The starting design is an antibody Fv that sits against the oxoglutarate dehydrogenase inhibitor of Tetrasphaera australiensis, or possibly one domain of that protein. Every structure and every effect on binding described here is a computer prediction, not a measurement.

Target sequence: MAPADRPWLEIDGDRYPLIGPTTVLGRDTGASIILDDANISRRHCEIRVTADGPHLVARIKDLGSTNGTWVNGGRADSLLLKTGDRITIGQTALIFHAGRR

Starting design: VH: DVQLQESGPSLVKPSQTLSLTCSVTGDSITSGRLSWIRKFPGNRLEYMGYVLKSGVLMYNPSLKSRISITRDTSKNQYYLDLNSVTTEDTATYYCANRKDIYWGQGTLVTVSA VL: DIVLTQSPATLSVTPGNSVSLSCRASQSVLKYLHWYQQKSHESPRLLIKYASQSVSGIPSRFSGSGSGTDFTLSINSVETEDFGMYFCQQSFVFPFTFGGGTKLEIK

Binder residues carry H: for the heavy chain or L: for the light chain, and target residues have no prefix. Numbering runs sequentially along each chain rather than following an antibody scheme.

CDR-H2 lies along the target's strands. H:Gly55 and H:Leu57 form backbone-to-backbone hydrogen bonds with Asp36 and Ile34, H:Val56 rests on Ile11 and Leu35, and H:Ser54 hydrogen-bonds to Asp12. Nearby, H:Arg33 and H:Lys99 form salt bridges with Asp14. The light chain covers Arg15 and the helical residues Pro3 and Ala4. Each variant below is built on the best design so far and compared with it.

Problem: What does H:Lys53→Arg do in CDR-H2?

Solution: The variant ranks about the same, so the lysine stays. Lysine lies against Asp12, whereas arginine makes a hydrogen bond to it involving the backbone. Both offer a positive charge near an acidic residue, which may be why the swap matters little here.

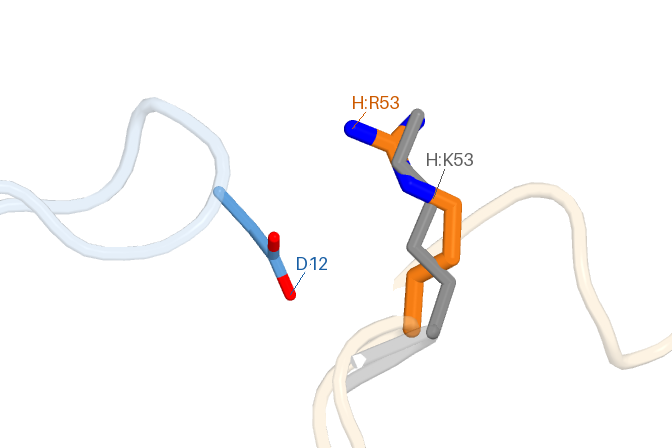
H:Lys53→Arg beside Asp12, with the old side chain in gray, the new one in orange and the target's residues in blue. These views use one predicted model apiece and draw its polar contacts as dashes; only those that persist from model to model count as bonds in the text.

Problem: How does H:Leu52→Ala fare in the same loop?

Solution: It is predicted to bind far better and becomes the best design so far. Leucine presses on Ile11 and Asp12, while alanine only grazes Asp14 and Tyr16. H:Val56 gains contact with Tyr16, although the H:Arg33 salt bridge to Asp14 and the H:Ser54 hydrogen bonds to Asp12 disappear. Removing bulk probably lets the loop settle into a closer hydrophobic fit that outweighs those polar bonds.

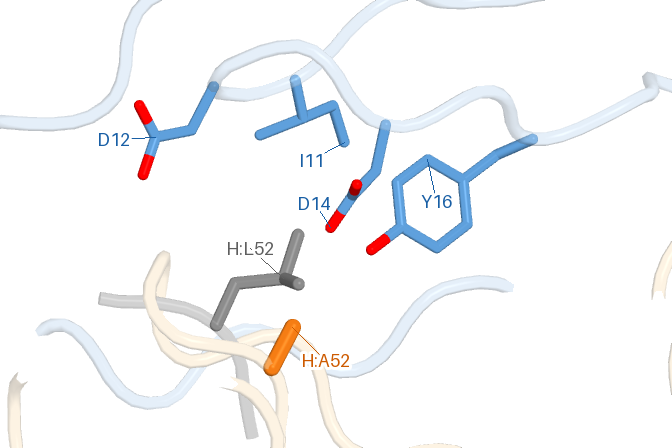
H:Leu52→Ala with Ile11, Asp12, Asp14 and Tyr16.

Problem: What follows from L:Phe92→Leu in CDR-L3?

Solution: The edit is expected to help and is kept. Phenylalanine covers Pro3, Ala4 and Arg15, with a backbone hydrogen bond to Arg15. Leucine keeps the contact with Ala4 and Arg15 but not that bond. The lost contacts do not explain a gain, though a smaller hydrophobic side chain may fit more comfortably.

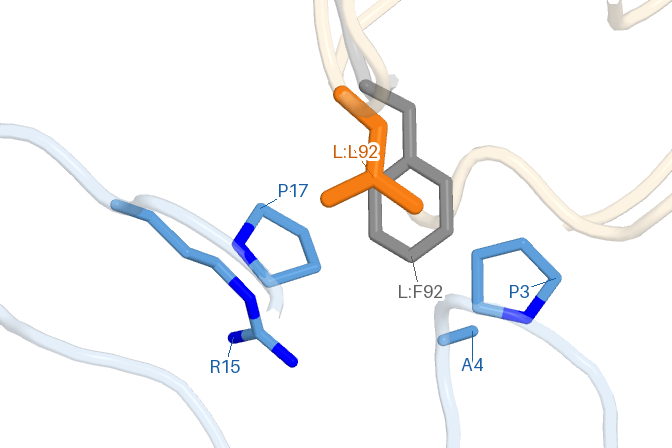
L:Phe92→Leu with Pro3, Ala4, Arg15 and Pro17.

Problem: What happens with H:Gly55→Leu in CDR-H2?

Solution: This variant ranks higher and is carried forward. Either residue makes the same backbone hydrogen bond with Asp36, and the framework residue H:Arg71 loses a salt bridge to that aspartate. Leucine adds no contact to account for the improvement. Replacing glycine can stiffen a loop, but that is only a possibility here.

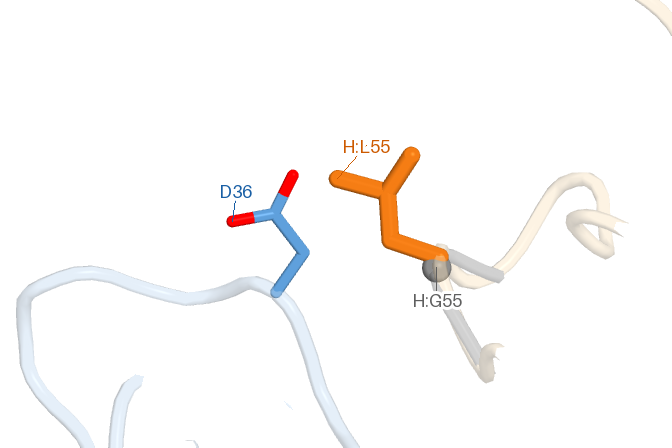
H:Gly55→Leu next to Asp36.

Problem: How does L:Leu92→Val change the design?

Solution: It is predicted to weaken binding, so leucine remains. In the best design so far, leucine reaches Pro3, Ala4, Arg15 and Pro17, but valine reaches only Ala4. L:Val93 picks up Ile19 without making up the difference. Valine seems too short to span this patch.

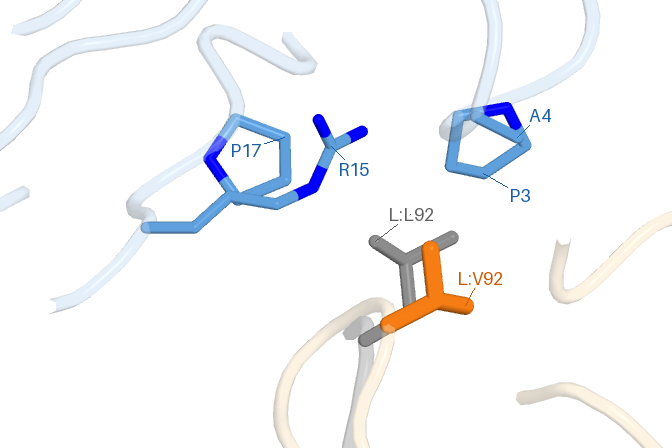
L:Leu92→Val among Pro3, Ala4, Arg15 and Pro17.

Problem: And L:Leu92→Met?

Solution: The variant ranks lower and is dropped. Methionine holds on to Ala4 and Arg15 but lets go of both prolines. Since leucine outranks phenylalanine, valine and methionine, shape appears to matter along with hydrophobicity, and a medium side chain with a branched tip suits the site best.

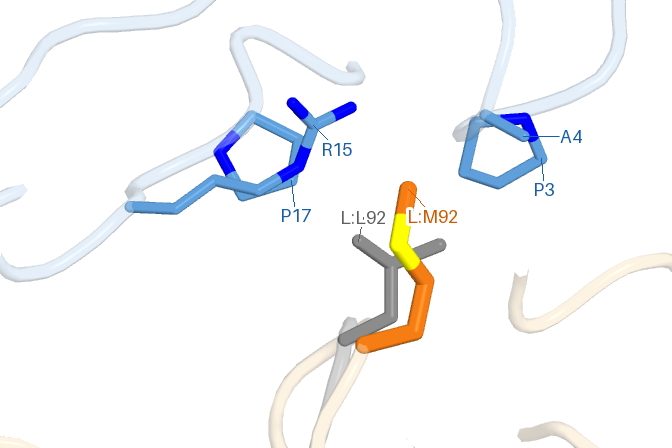
L:Leu92→Met with Pro3, Ala4, Arg15 and Pro17.

Problem: What is the effect of L:Val93→Pro, next door in CDR-L3?

Solution: Predicted binding is essentially unchanged, and valine stays. Both residues rest against Pro3. A small nonpolar side chain seems sufficient, and the loop evidently tolerates proline's constrained backbone.

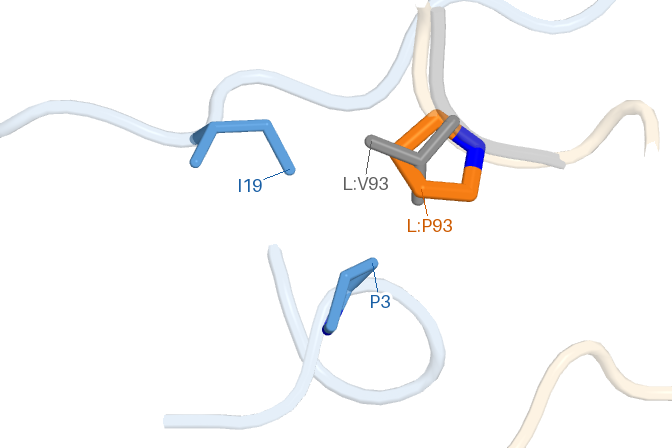
L:Val93→Pro with Pro3 and Ile19.

Problem: What does H:Lys99→Ile do in CDR-H3?

Solution: It is predicted to bind far worse and is discarded. Lysine forms a salt bridge with Asp14, whereas isoleucine finds no lasting contact with the target. With the H:Arg33 bridge already gone, the edit probably leaves Asp14 at the interface without a compensating charge.

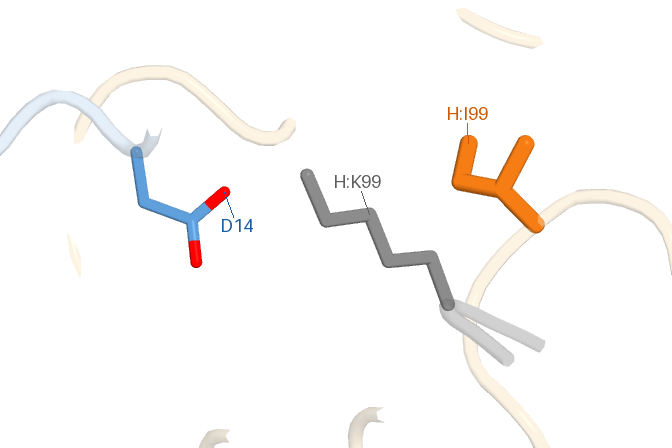
H:Lys99→Ile opposite Asp14.

Problem: How does L:Ser28→Val fare in CDR-L1?

Solution: It ranks level with the best design so far and is not adopted. Serine only brushes Ala4, and valine sits more firmly on it, but L:Leu92 loses Pro17. The small hydrophobic gain and loss may cancel.

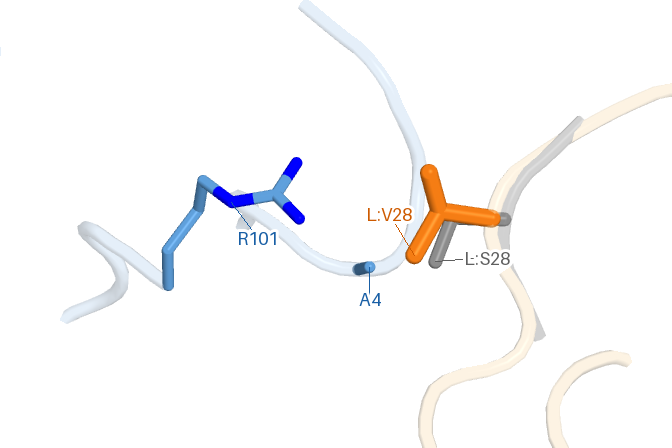
L:Ser28→Val with Ala4 and Arg101.

Problem: What comes of H:Lys53→Arg + L:Gln27→Asp?

Solution: The pair is predicted to strengthen binding, and both edits are kept. In CDR-H2, lysine now hardly reaches Asp12, while arginine forms a salt bridge with it. In CDR-L1, aspartate lies against Pro3 just as glutamine does. The salt bridge is an attractive explanation, but arginine alone made no difference in the starting design and aspartate is not tested alone, so neither edit can take the credit.

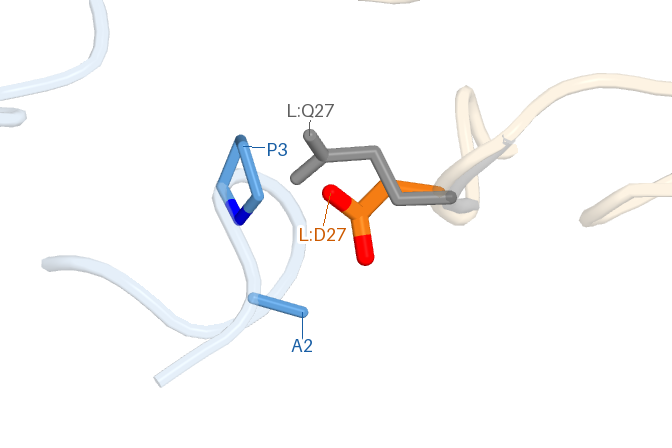
L:Gln27→Asp beside Ala2 and Pro3.

Problem: What about H:Ser54→Thr + L:Ser28→Tyr?

Solution: This variant ranks far lower, and both serines remain. Threonine adds Ile11 to the contact serine makes with Asp12, while tyrosine, like the serine it replaces, merely skims Ala4. Elsewhere H:Val56 loses Ile33, and both L:Asp27 and L:Leu92 lose Pro3. The extra bulk may shift the binder on the target, though either edit or both could be responsible.

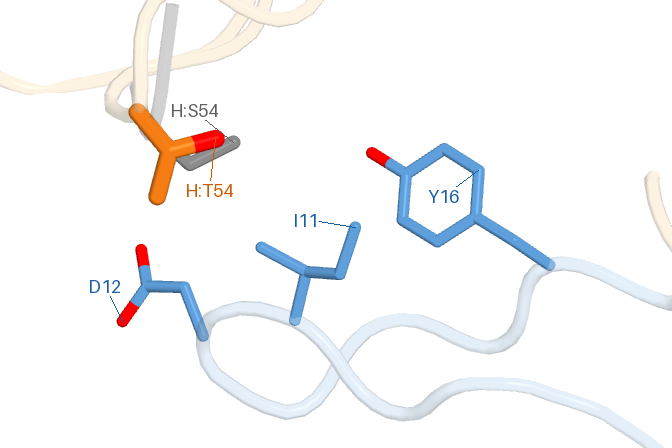
H:Ser54→Thr with Ile11, Asp12 and Tyr16.

Problem: How does L:Asp27→Phe compare?

Solution: It is expected neither to help nor to hurt, so aspartate stays. Phenylalanine keeps the contact with Pro3 and extends to Ala2. That such different side chains rank alike suggests this position, by the start of the target chain, needs no particular charge or size.

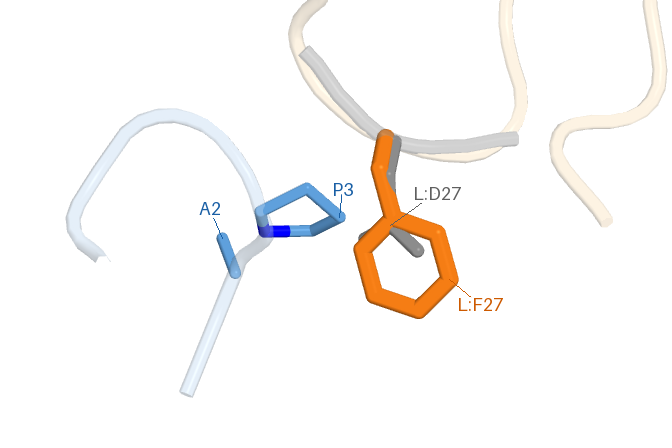
L:Asp27→Phe with Ala2 and Pro3.

Problem: What happens with H:Val56→Leu in CDR-H2?

Solution: The edit is expected to hurt badly and is rejected. Leucine touches the same residues as valine, namely Ile11, Tyr16, Ile33 and Leu35, and the H:Arg33 salt bridge to Asp14 returns. These contacts alone do not explain the drop. Most likely the hydrophobic pocket fits valine closely and a longer side chain pushes the loop out of place.

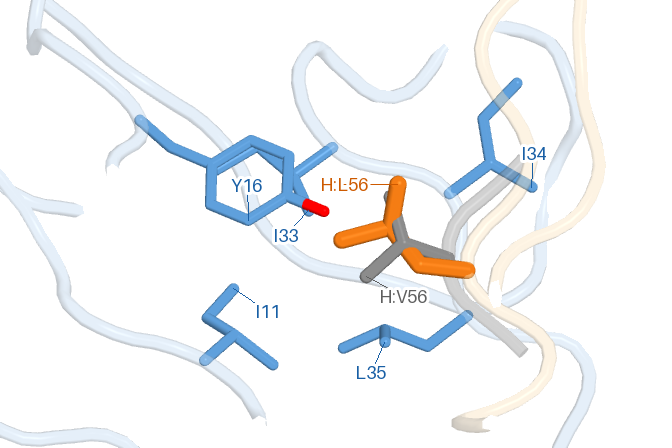
H:Val56→Leu among Ile11, Tyr16, Ile33, Ile34 and Leu35.

Problem: What does H:Tyr59→Trp do further along CDR-H2?

Solution: The ranking barely moves, and tyrosine is retained. Tyrosine lies on Ile34, whereas tryptophan only brushes Ile34 and Thr29, and H:Leu57 gains contact with Asp36. There appears to be room for a larger ring but no reward for it.

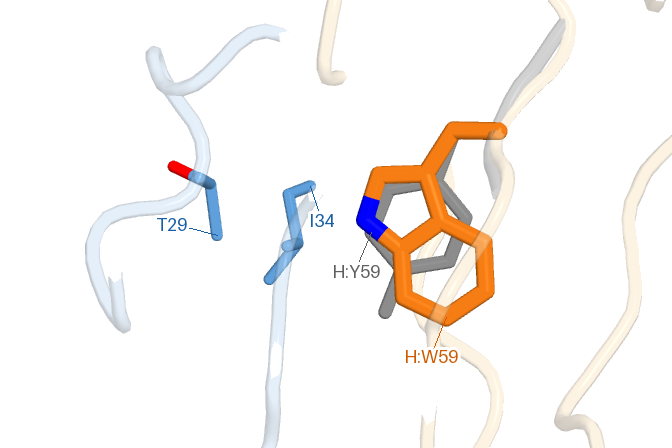
H:Tyr59→Trp near Thr29 and Ile34.

Problem: And H:Tyr59→Phe?

Solution: It is predicted to bind about as well, so tyrosine again stays. Phenylalanine rests on Ile34 as tyrosine does, which suggests that the hydroxyl group contributes little.

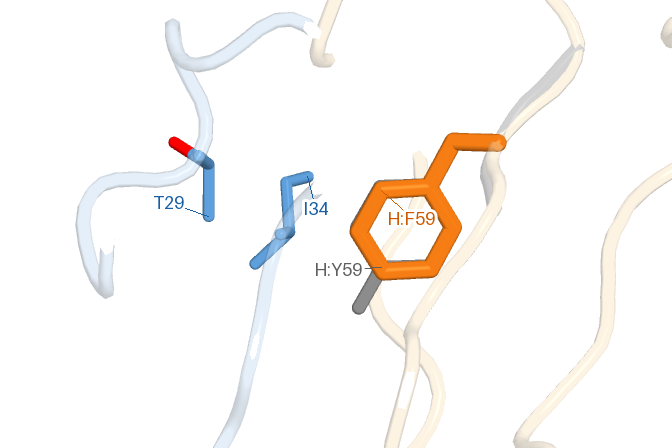
H:Tyr59→Phe with Thr29 and Ile34.

Problem: What follows from H:Leu55→Gly + H:Ile101→Glu?

Solution: The variant ranks about the same, and neither edit is kept. Glycine preserves the backbone bond with Asp36, and H:Arg71 regains its salt bridge there. Position H:101 in CDR-H3 has no stable target contact with either side chain. Leucine's earlier advantage may depend on the rest of the design, or glutamate may offset its loss. This pair cannot separate the two possibilities.

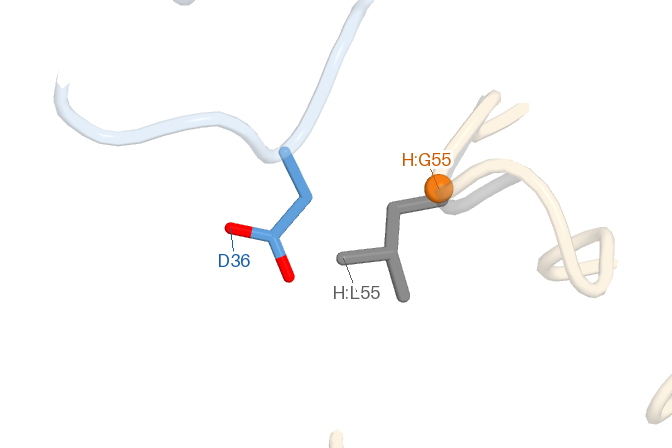
H:Leu55→Gly beside Asp36.

Problem: How does H:Tyr50→Lys fare at the start of CDR-H2?

Solution: It is predicted to weaken binding sharply, so tyrosine remains. Tyrosine only grazes Tyr16, and lysine only grazes Tyr16 and Asp14. The H:Arg33 salt bridge to Asp14 reappears, but H:Val56 loses Ile33 and Leu35. The ring may support the loop's position, or a charge may be unwelcome beside the hydrophobic pocket.

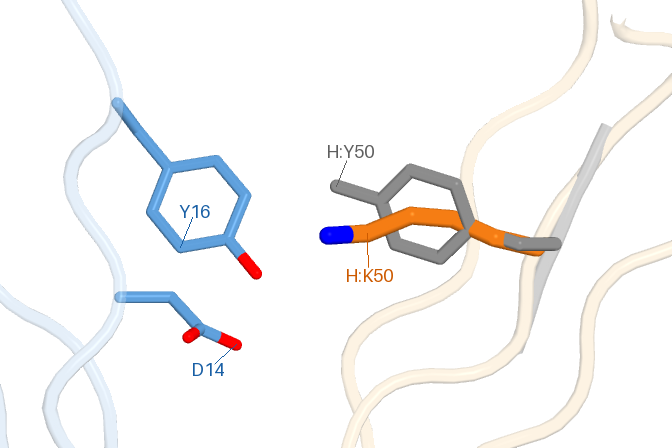
H:Tyr50→Lys with Asp14 and Tyr16.

Problem: What is the effect of H:Leu55→Arg?

Solution: Predicted binding holds steady, and leucine stays. Arginine keeps the backbone bond with Asp36 and also leans on that residue, without forming a salt bridge. The bond survives with glycine, leucine and arginine, so this position appears to engage the target mainly through its backbone.

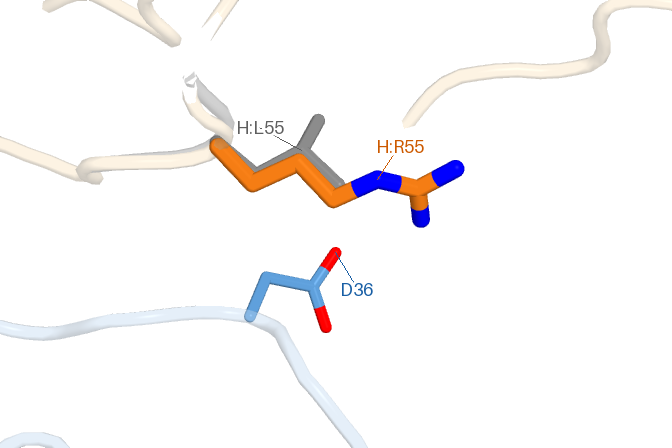
H:Leu55→Arg against Asp36.

The best design overall carries H:Leu52→Ala + H:Lys53→Arg + H:Gly55→Leu + L:Gln27→Asp + L:Phe92→Leu. It ranks far higher than the starting design, and its interface is predicted with confidence.

Final design: VH: DVQLQESGPSLVKPSQTLSLTCSVTGDSITSGRLSWIRKFPGNRLEYMGYVARSLVLMYNPSLKSRISITRDTSKNQYYLDLNSVTTEDTATYYCANRKDIYWGQGTLVTVSA VL: DIVLTQSPATLSVTPGNSVSLSCRASDSVLKYLHWYQQKSHESPRLLIKYASQSVSGIPSRFSGSGSGTDFTLSINSVETEDFGMYFCQQSLVFPFTFGGGTKLEIK

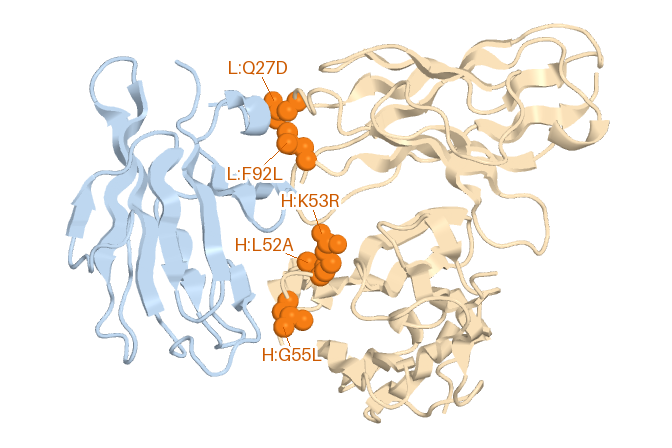
The whole final complex, with the target in pale blue, the binder in pale orange and the side chains that differ from the start as orange spheres.

The predictions favor a CDR-H2 that fits closely against the target's strands. That means backbone hydrogen bonds from H:55 and H:57 to Asp36 and Ile34, a small alanine at H:52, and valine at H:56 in the pocket formed by Ile11, Tyr16, Ile33 and Leu35. Tyrosine is preferred to lysine at H:50. The target's Asp14 is best met by a positive side chain at H:99, and arginine at H:53 pairs with Asp12, although its separate benefit is unproven. On the light chain, leucine is the favored residue at L:92, over Pro3, Ala4 and Pro17. There is more freedom at H:59, where each aromatic ring tried serves, and at H:55, L:27 and L:93.

The predictions argue against extra bulk at H:52 or H:56, loss of the charge at H:99, and valine, methionine or phenylalanine at L:92, as well as threonine at H:54 combined with tyrosine at L:28. Nor do they reward every added bond: the H:Arg33 salt bridge vanishes in a large improvement and returns in variants that rank far lower. In these models, a well-seated hydrophobic patch with a positive partner at H:99 appears to matter more.